A loop lysine is the most distinctive residue at this site on gliding motility lipoprotein GldH from Algoriphagus: the starting nanobody holds it by both its backbone and its charged tip. Every structure and binding effect here, however reasonable, is computed rather than measured.

Target: MEKVMNKWIGLLFAFSIVLTSCSENRIYETYETISPNGWGMQDSLIYEISSISEKPSQSLIGVRFKDEYPFSNCYIRVLMRDSLKNILQDELIDITLFDPKGEPLGEGFGSTYTKFDTVPLSINEQTASVVLLQYMREEQLKGVEAVGIKLLKE

Starting nanobody: EVQLVESGGGLVQPGGSLTLSCAASGFSISNFGMAWYRQAPGKKRELVAGVNTEGRTNYMDSVKGRFTISRDNAKNSVYLQMNSLRAEDTAVYYCAAHTEDDVPPVERYWGQGTLVTVSS

Computed backbone of the complex, before any changes:
């Protein structure tokens, strides 16, 4: 009985610790998975952000890619829109995925890597959505598994 | 051929008023969100006011209560009534049309701009 009670107390503490664990610096983090057929030239990735609780100080785009990705970089067009879909900002971002020796950048194991880049997005209370488009001018861009937006308090 | 042609810009004293007009040709504005942008020397182009296909409007904070955007789909035209003009409103004003769907390429047409100068 005493040993069983101690097991329950240990489980409750572990459960409580897991329930209270959260990131205080992250405001928003969402990834869109890319079809195995590729990221099409007309495939808009849309990130609804009208519900964020505070203005971020740092914005990042993350690209998850395979080591067989055929280019050294990924051009991404970033459109920020208000609730009427008026364009607030329109940027072309060049994300480097491989170094000059052909080694993948970012973090990963085996054949898949994730690279984050800071991007100059002016997100405020008017910003309702962010739209990402691949601008590699490939009808179907192969080798990208997911693309995400991460917004940080600091 | 698609054209947006702005008119009505000019020199005005602080506190004065101007009405900008934007005439569209080569397409119908009834299927487009319409907006006015402005660009002052050395600054980035910024959204001033927008009106969607349903007639809902949005304004940048510094022009709310002073500027009114409107559209007349029958005349294929968009207007910006600018009242209580200030020196900081001095800029080239551009009319723009954009598709309201999410399918790329996002079609966006621009006019050539009309200069508004507010000075005493």
């Amino acid at each position: 009985m005493e040993k069983v009670m101690n097991k329950w107390i240990g489980l409750l503490f572990a459960f409580s610790i897991v329930l209270t664990s959260c990131s205080e610096n992250r405001i928003y983090e969402t990834y869109e998975t890319i079809s195995p057929n590729g990221w099409g030239m007309q495939d808009s990735l849309i990130y609804e952000i009208s519900s964020i609780s505070e203005k971020p100080s740092q914005s990042l785009i993350g690209v998850r890619f395979k080591d067989e990705y055929p280019f050294s970089n990924c051009y991404i067009r970033v459109l920020m829109r208000d609730s009427l879909k008026n364009i607030l900002q329109d940027e072309l971002i060049d994300i480097t995925l491989f170094d000059p020796k052909g080694e993948p950048l970012g973090e990963g194991f085996g054949s898949t890597y994730t690279k984050f880049d800071t991007v100059p997005l002016s997100i405020n209370e008017q910003t309702a959505s962010v739209v990402l488009l691949q601008y590699m001018r490939e009808e179907q861009l192969k080798g990208v598994e997911a693309v995400g937006i991460k917004l940080l308090k600091e | 051929e698609v054209q947006l042609v702005e008119s009505g810009g000019g020199l005005v004293q602080p506190g004065g008023s101007l009405t900008l007009s934007c005439a569209a040709s080569g397409f119908s504005i009834s299927n487009f969100g319409m907006a006015w942008y402005r660009q002052a020397p050395g600054k980035k182009r910024e959204l001033v006011a927008g009106v969607n296909t349903e007639g809902r409007t949005n304004y940048m904070d510094s022009v709310k209560g002073r500027f009114t955007i409107s559209r007349d789909n029958a005349k294929n035209s968009v207007y910006l009534q600018m009242n209580s003009l200030r020196a900081e409103d001095t800029a080239v004003y551009y009319c723009a049309a954009h598709t309201e769907d999410d399918v790329p390429p996002v079609e966006r047409y621009w006019g050539q701009g009309t200069l508004v100068t507010v000075s005493s």

Numbering is sequential along each chain, with no antibody scheme. The lysine is target K85, which faces CDR3, while neighboring target L84 faces CDR2.

Trial 1 makes P104V and V106P in CDR3, where P104 rests against target Q42 and L133 and V106 grazes target L79. It is predicted to bind better and becomes the current lead. Binder P105 takes over the contacts of P104, and P106 settles onto target L79. Shifting the proline pair probably seats the loop better.

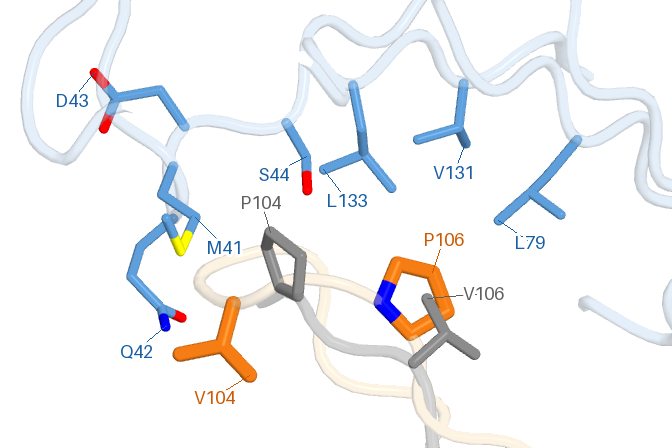
P104V and V106P near target Q42, L79 and L133, with old side chains gray, new ones orange and target residues blue. In every panel, a dashed line is a polar contact in that particular model; a bond that most other predictions lack is treated as absent in the text.

Trial 2 combines V104N, P105G and R108L in CDR3. V104 brushes target Q42 and S44, P105 covers target Q42 and L133, and R108 touches target I87 and pairs with target D90. Computed binding drops sharply. No reliable pose emerges, so new contacts are unknown, but glycine may loosen the loop.

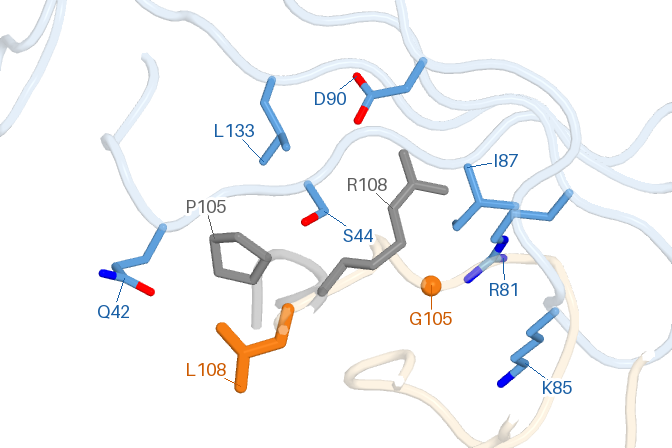
R108L and P105G overlaid on the earlier pose, near target Q42, I87, D90 and L133.

Trial 3 makes G50Y and N52P in CDR2, both beside target L84, and P106G, at the contact with target L79. It ranks far worse and cannot be placed confidently. Tyrosine may not fit where glycine sat, and the other substitutions alter backbone flexibility.

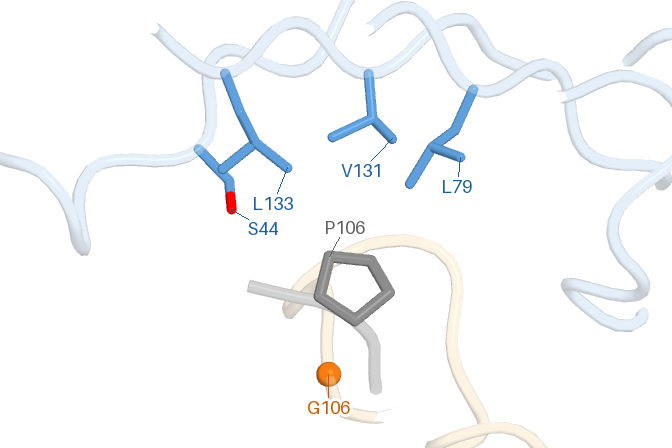
P106G overlaid on the earlier pose, near target L79, V131 and L133.

Trial 4 pairs D102Y with P105Q. D102 in CDR3 forms salt bridges with target R81 and K85, while P105 lies on target Q42 and L133. The pair is predicted to be strongly deleterious. The pose is uncertain, but tyrosine cannot supply the charge that suits those basic residues.

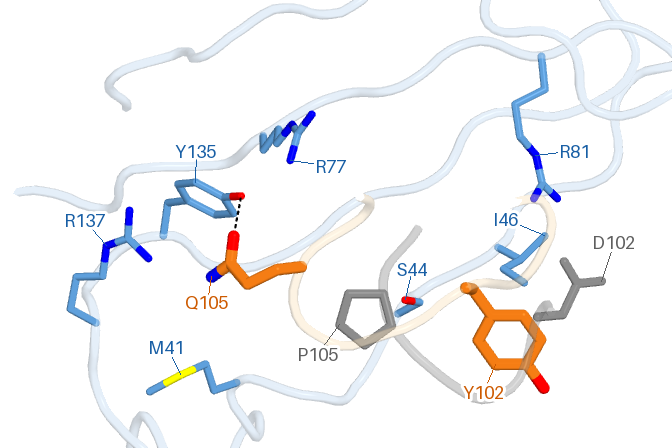
D102Y and P105Q with target S44, I46, R77 and R81.

Trial 5 brings N58R, H98L and P106L. N58 in CDR2 hydrogen-bonds to target D82, H98 in CDR3 to the backbone of target K85, and P106 meets target L79. Predicted binding is much weaker, with no dependable pose. Leucine's inability to replace the histidine's hydrogen bond may contribute.

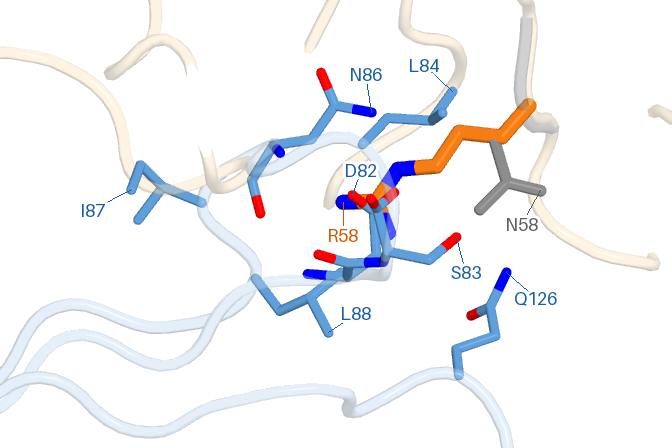
N58R overlaid on the earlier pose, near target D82, L84 and Q126.

Trial 6 tests N52E, H98Q and P105Q, changing residues that touch target L84, K85 and L133, respectively. This ranks far worse and yields no clear complex. Glutamine can hydrogen-bond, but perhaps cannot reproduce the packing of either ring.

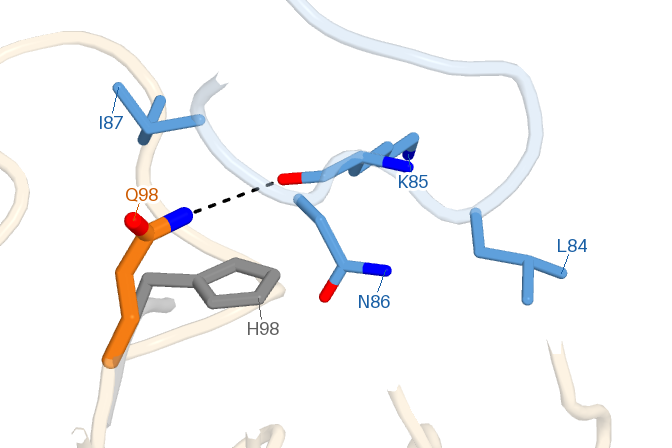
H98Q with target L84, K85, N86 and I87.

Trial 7 makes E100W and P105I in CDR3. The E100 backbone hydrogen-bonds to target K85, and P105 sits against target Q42 and L133. Computed binding goes down steeply, leaving the pose unresolved. Tryptophan may be too bulky, or isoleucine may lack the backbone restraint of proline.

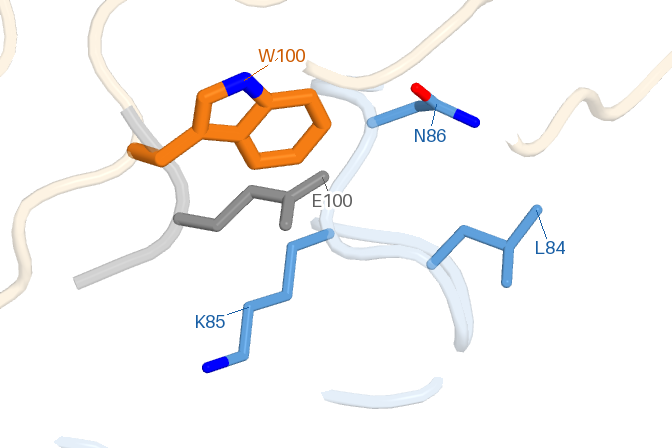
E100W with target L84, K85 and N86.

Trial 8 joins H98E to R108F. H98 nestles against target K85 and N86, while R108 bridges to target D90 but lies near the like charge of target R77. The variant is predicted to bind far worse and has no trustworthy pose. Any relief of repulsion is apparently outweighed, perhaps by losing the histidine.

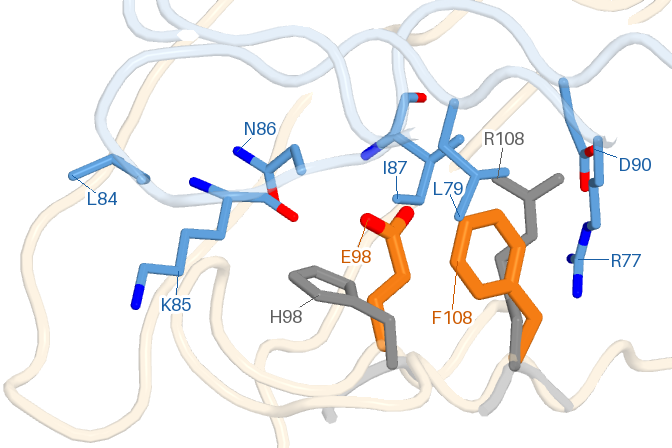
H98E and R108F overlaid on the earlier pose, near target R77, K85, N86 and D90.

Trial 9 makes G50T and N52W, where G50 skims target L84 and N86 and N52 leans on target L84. It ranks far worse, without a settled pose. Both residues grow, so crowding against the target loop is plausible.

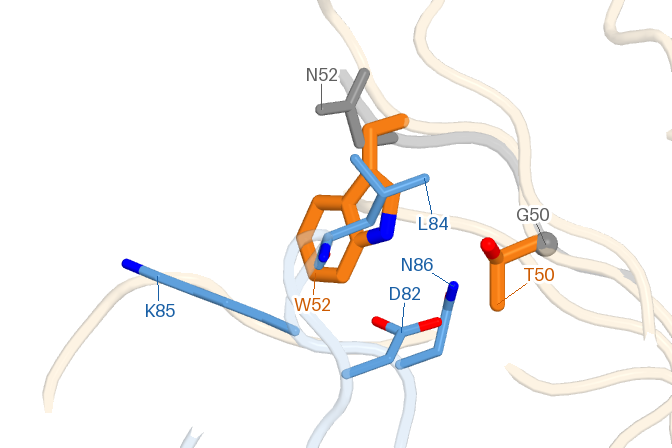
N52W and G50T overlaid on the earlier pose, near target L84 and N86.

Trial 10 introduces R56L and N58Y in CDR2. Both original residues contact target L84, and N58 also bonds to target D82. The substitutions are predicted to be highly deleterious. No firm pose results, though tyrosine may be too long to keep the asparagine's hydrogen bond.

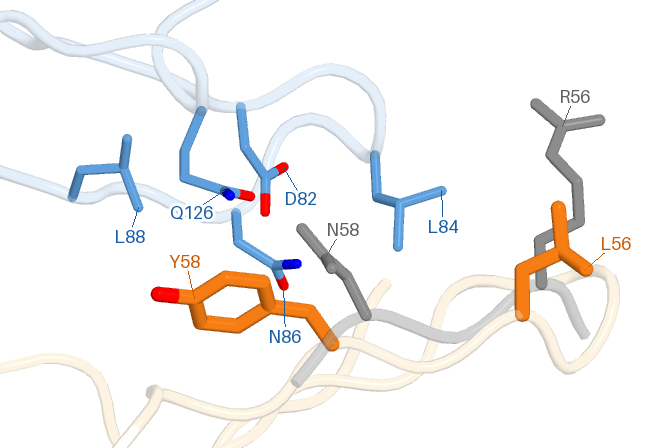
N58Y and R56L with target D82, L84 and Q126.

Trial 11 combines R56G, T57L and R108N. R56 presses on target L84, which T57 only grazes, and R108 lies among target R77, I87 and D90. Computed binding goes up greatly, and this becomes the current lead.

The new residues hardly touch GldH, but their neighbors gain contacts. Binder E107 forms a salt bridge with target R77, N58 adds a hydrogen bond to target Q126, and P106 shifts from target L79 to R81. Removing R108 may free target R77 to pair with E107, and glycine may let CDR2 settle, though no substitution is tested alone.

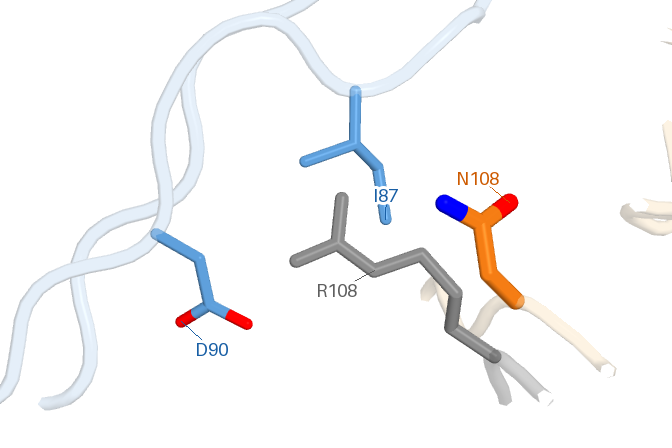
R108N with target I87 and D90.

Trial 12 applies G50Q, V103W and E107K to the current lead. G50 lightly touches target L84 and N86, V103 brushes target Q42, and E107 pairs with target R77. It is predicted to bind much more weakly. The pose is unreliable, but lysine would be expected to repel that arginine.

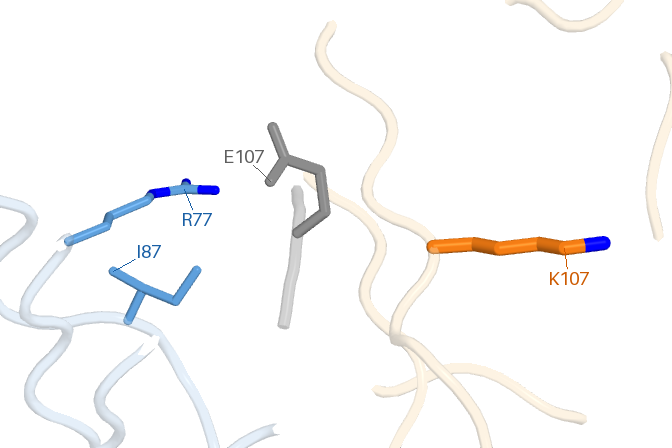
E107K overlaid on the earlier pose, near target R77 and I87.

Trial 13 makes L57S, P105G and P106Y. L57 grazes target L84, while the prolines cover target Q42, L133, R81 and V131. The result ranks far worse, with no convincing placement. Losing both rings probably costs CDR3 its shape.

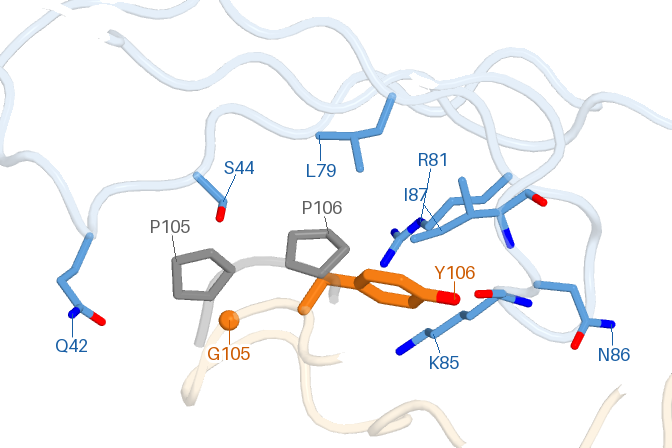
P106Y and P105G overlaid on the earlier pose, near target Q42, L79 and R81.

Trial 14 tests N52D, Y59N and N108L. N52 rests on target L84, the Y59 backbone in CDR2 bonds to target Q126, and N108 just reaches target I87. Computed binding goes down. L108 now packs against target I87, but the backbone bond and the salt bridge from binder E107 disappear, which may outweigh that gain.

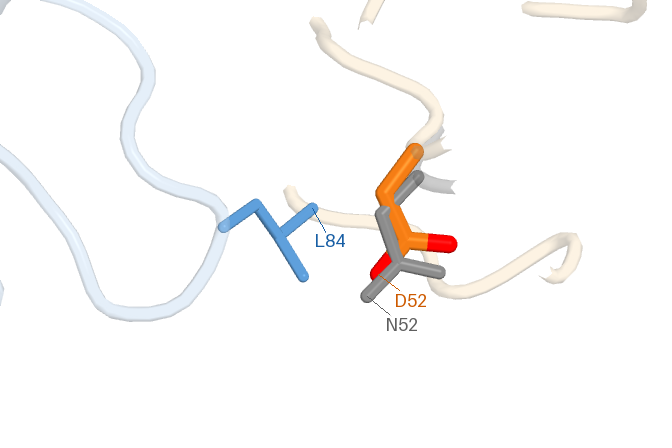
N52D with target L84.

Trial 15 pairs N108L, beside target I87, with T99N at a CDR3 position lacking steady target contact. It is predicted to bind worse. Leucine again meets target I87, while N58 loses target Q126 and P106 loses target R81. Extra packing here may pull other contacts out of register, although T99N could also matter.

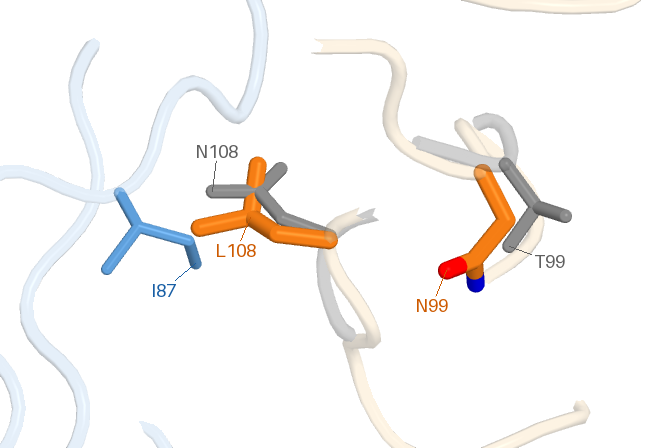
N108L and T99N with target I87.

Trial 16 makes G56N, at the edge of target L84, and E107L, at the salt bridge with target R77. It ranks far worse. L107 finds no steady partner, N58 loses target Q126, and P106 slips from target R81 and V131 to L79. The missing charge pair is a likely cause, though replacing glycine may also strain CDR2.

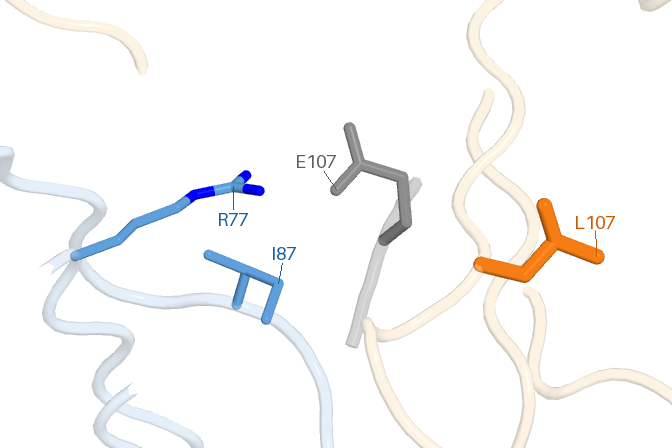
E107L with target R77 and I87.

Trial 17 combines E100D, at the backbone bond to target K85, with P105H, at the contact with target Q42 and L133. Predicted binding falls a long way. H105 hydrogen-bonds to target Q42 but leaves target L133, D100 loses the backbone bond, and binder H98 rearranges its contacts. The new polar contacts apparently cannot repay those losses.

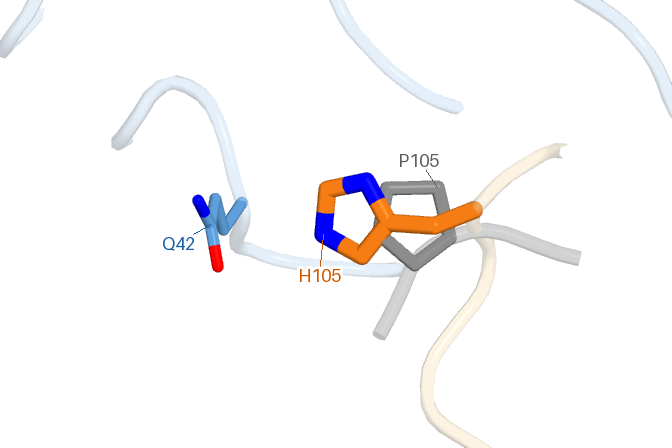
P105H with target Q42, the old binder overlaid on the new pose.

The best design overall comes from trial 11. It carries R56G, T57L, P104V, V106P and R108N, and is predicted to bind far more tightly than the start.

Final nanobody: EVQLVESGGGLVQPGGSLTLSCAASGFSISNFGMAWYRQAPGKKRELVAGVNTEGGLNYMDSVKGRFTISRDNAKNSVYLQMNSLRAEDTAVYYCAAHTEDDVVPPENYWGQGTLVTVSS

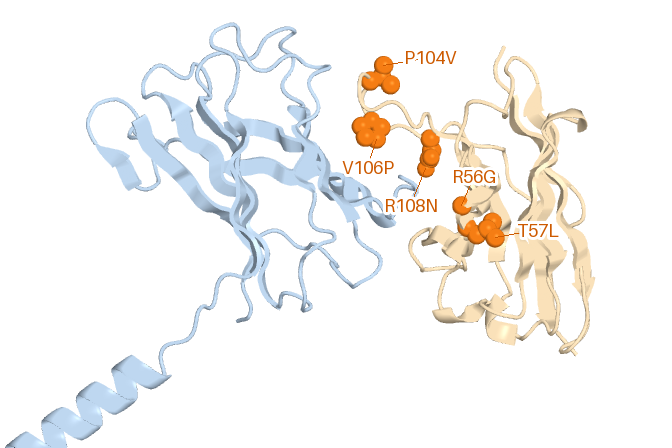
The final complex, with the target pale blue, the binder pale orange and side chains that differ from the start as orange spheres.

The predictions favor a polar grip on the target loop around K85: binder H98 bonding to its backbone, the E100 backbone holding the lysine, and an acidic D102 bridging target R81 and K85. In CDR2 they favor compact residues, with N52 against target L84 and N58 bonding to target D82 and Q126. Framework Y37, K44 and L47 add a hydrogen bond, a salt bridge and packing, but are never varied.

Further along CDR3, the preferred pattern is prolines at 105 and 106 against target L133 and V131, an acid at 107 facing target R77, and a small neutral polar residue at 108. Because substitutions come in groups, each preference is an inference. On that basis, the predictions argue against bulk at binder positions 50 and 52, replacing either proline, removing the acids at 102 and 107, and adding hydrophobic contact at 108.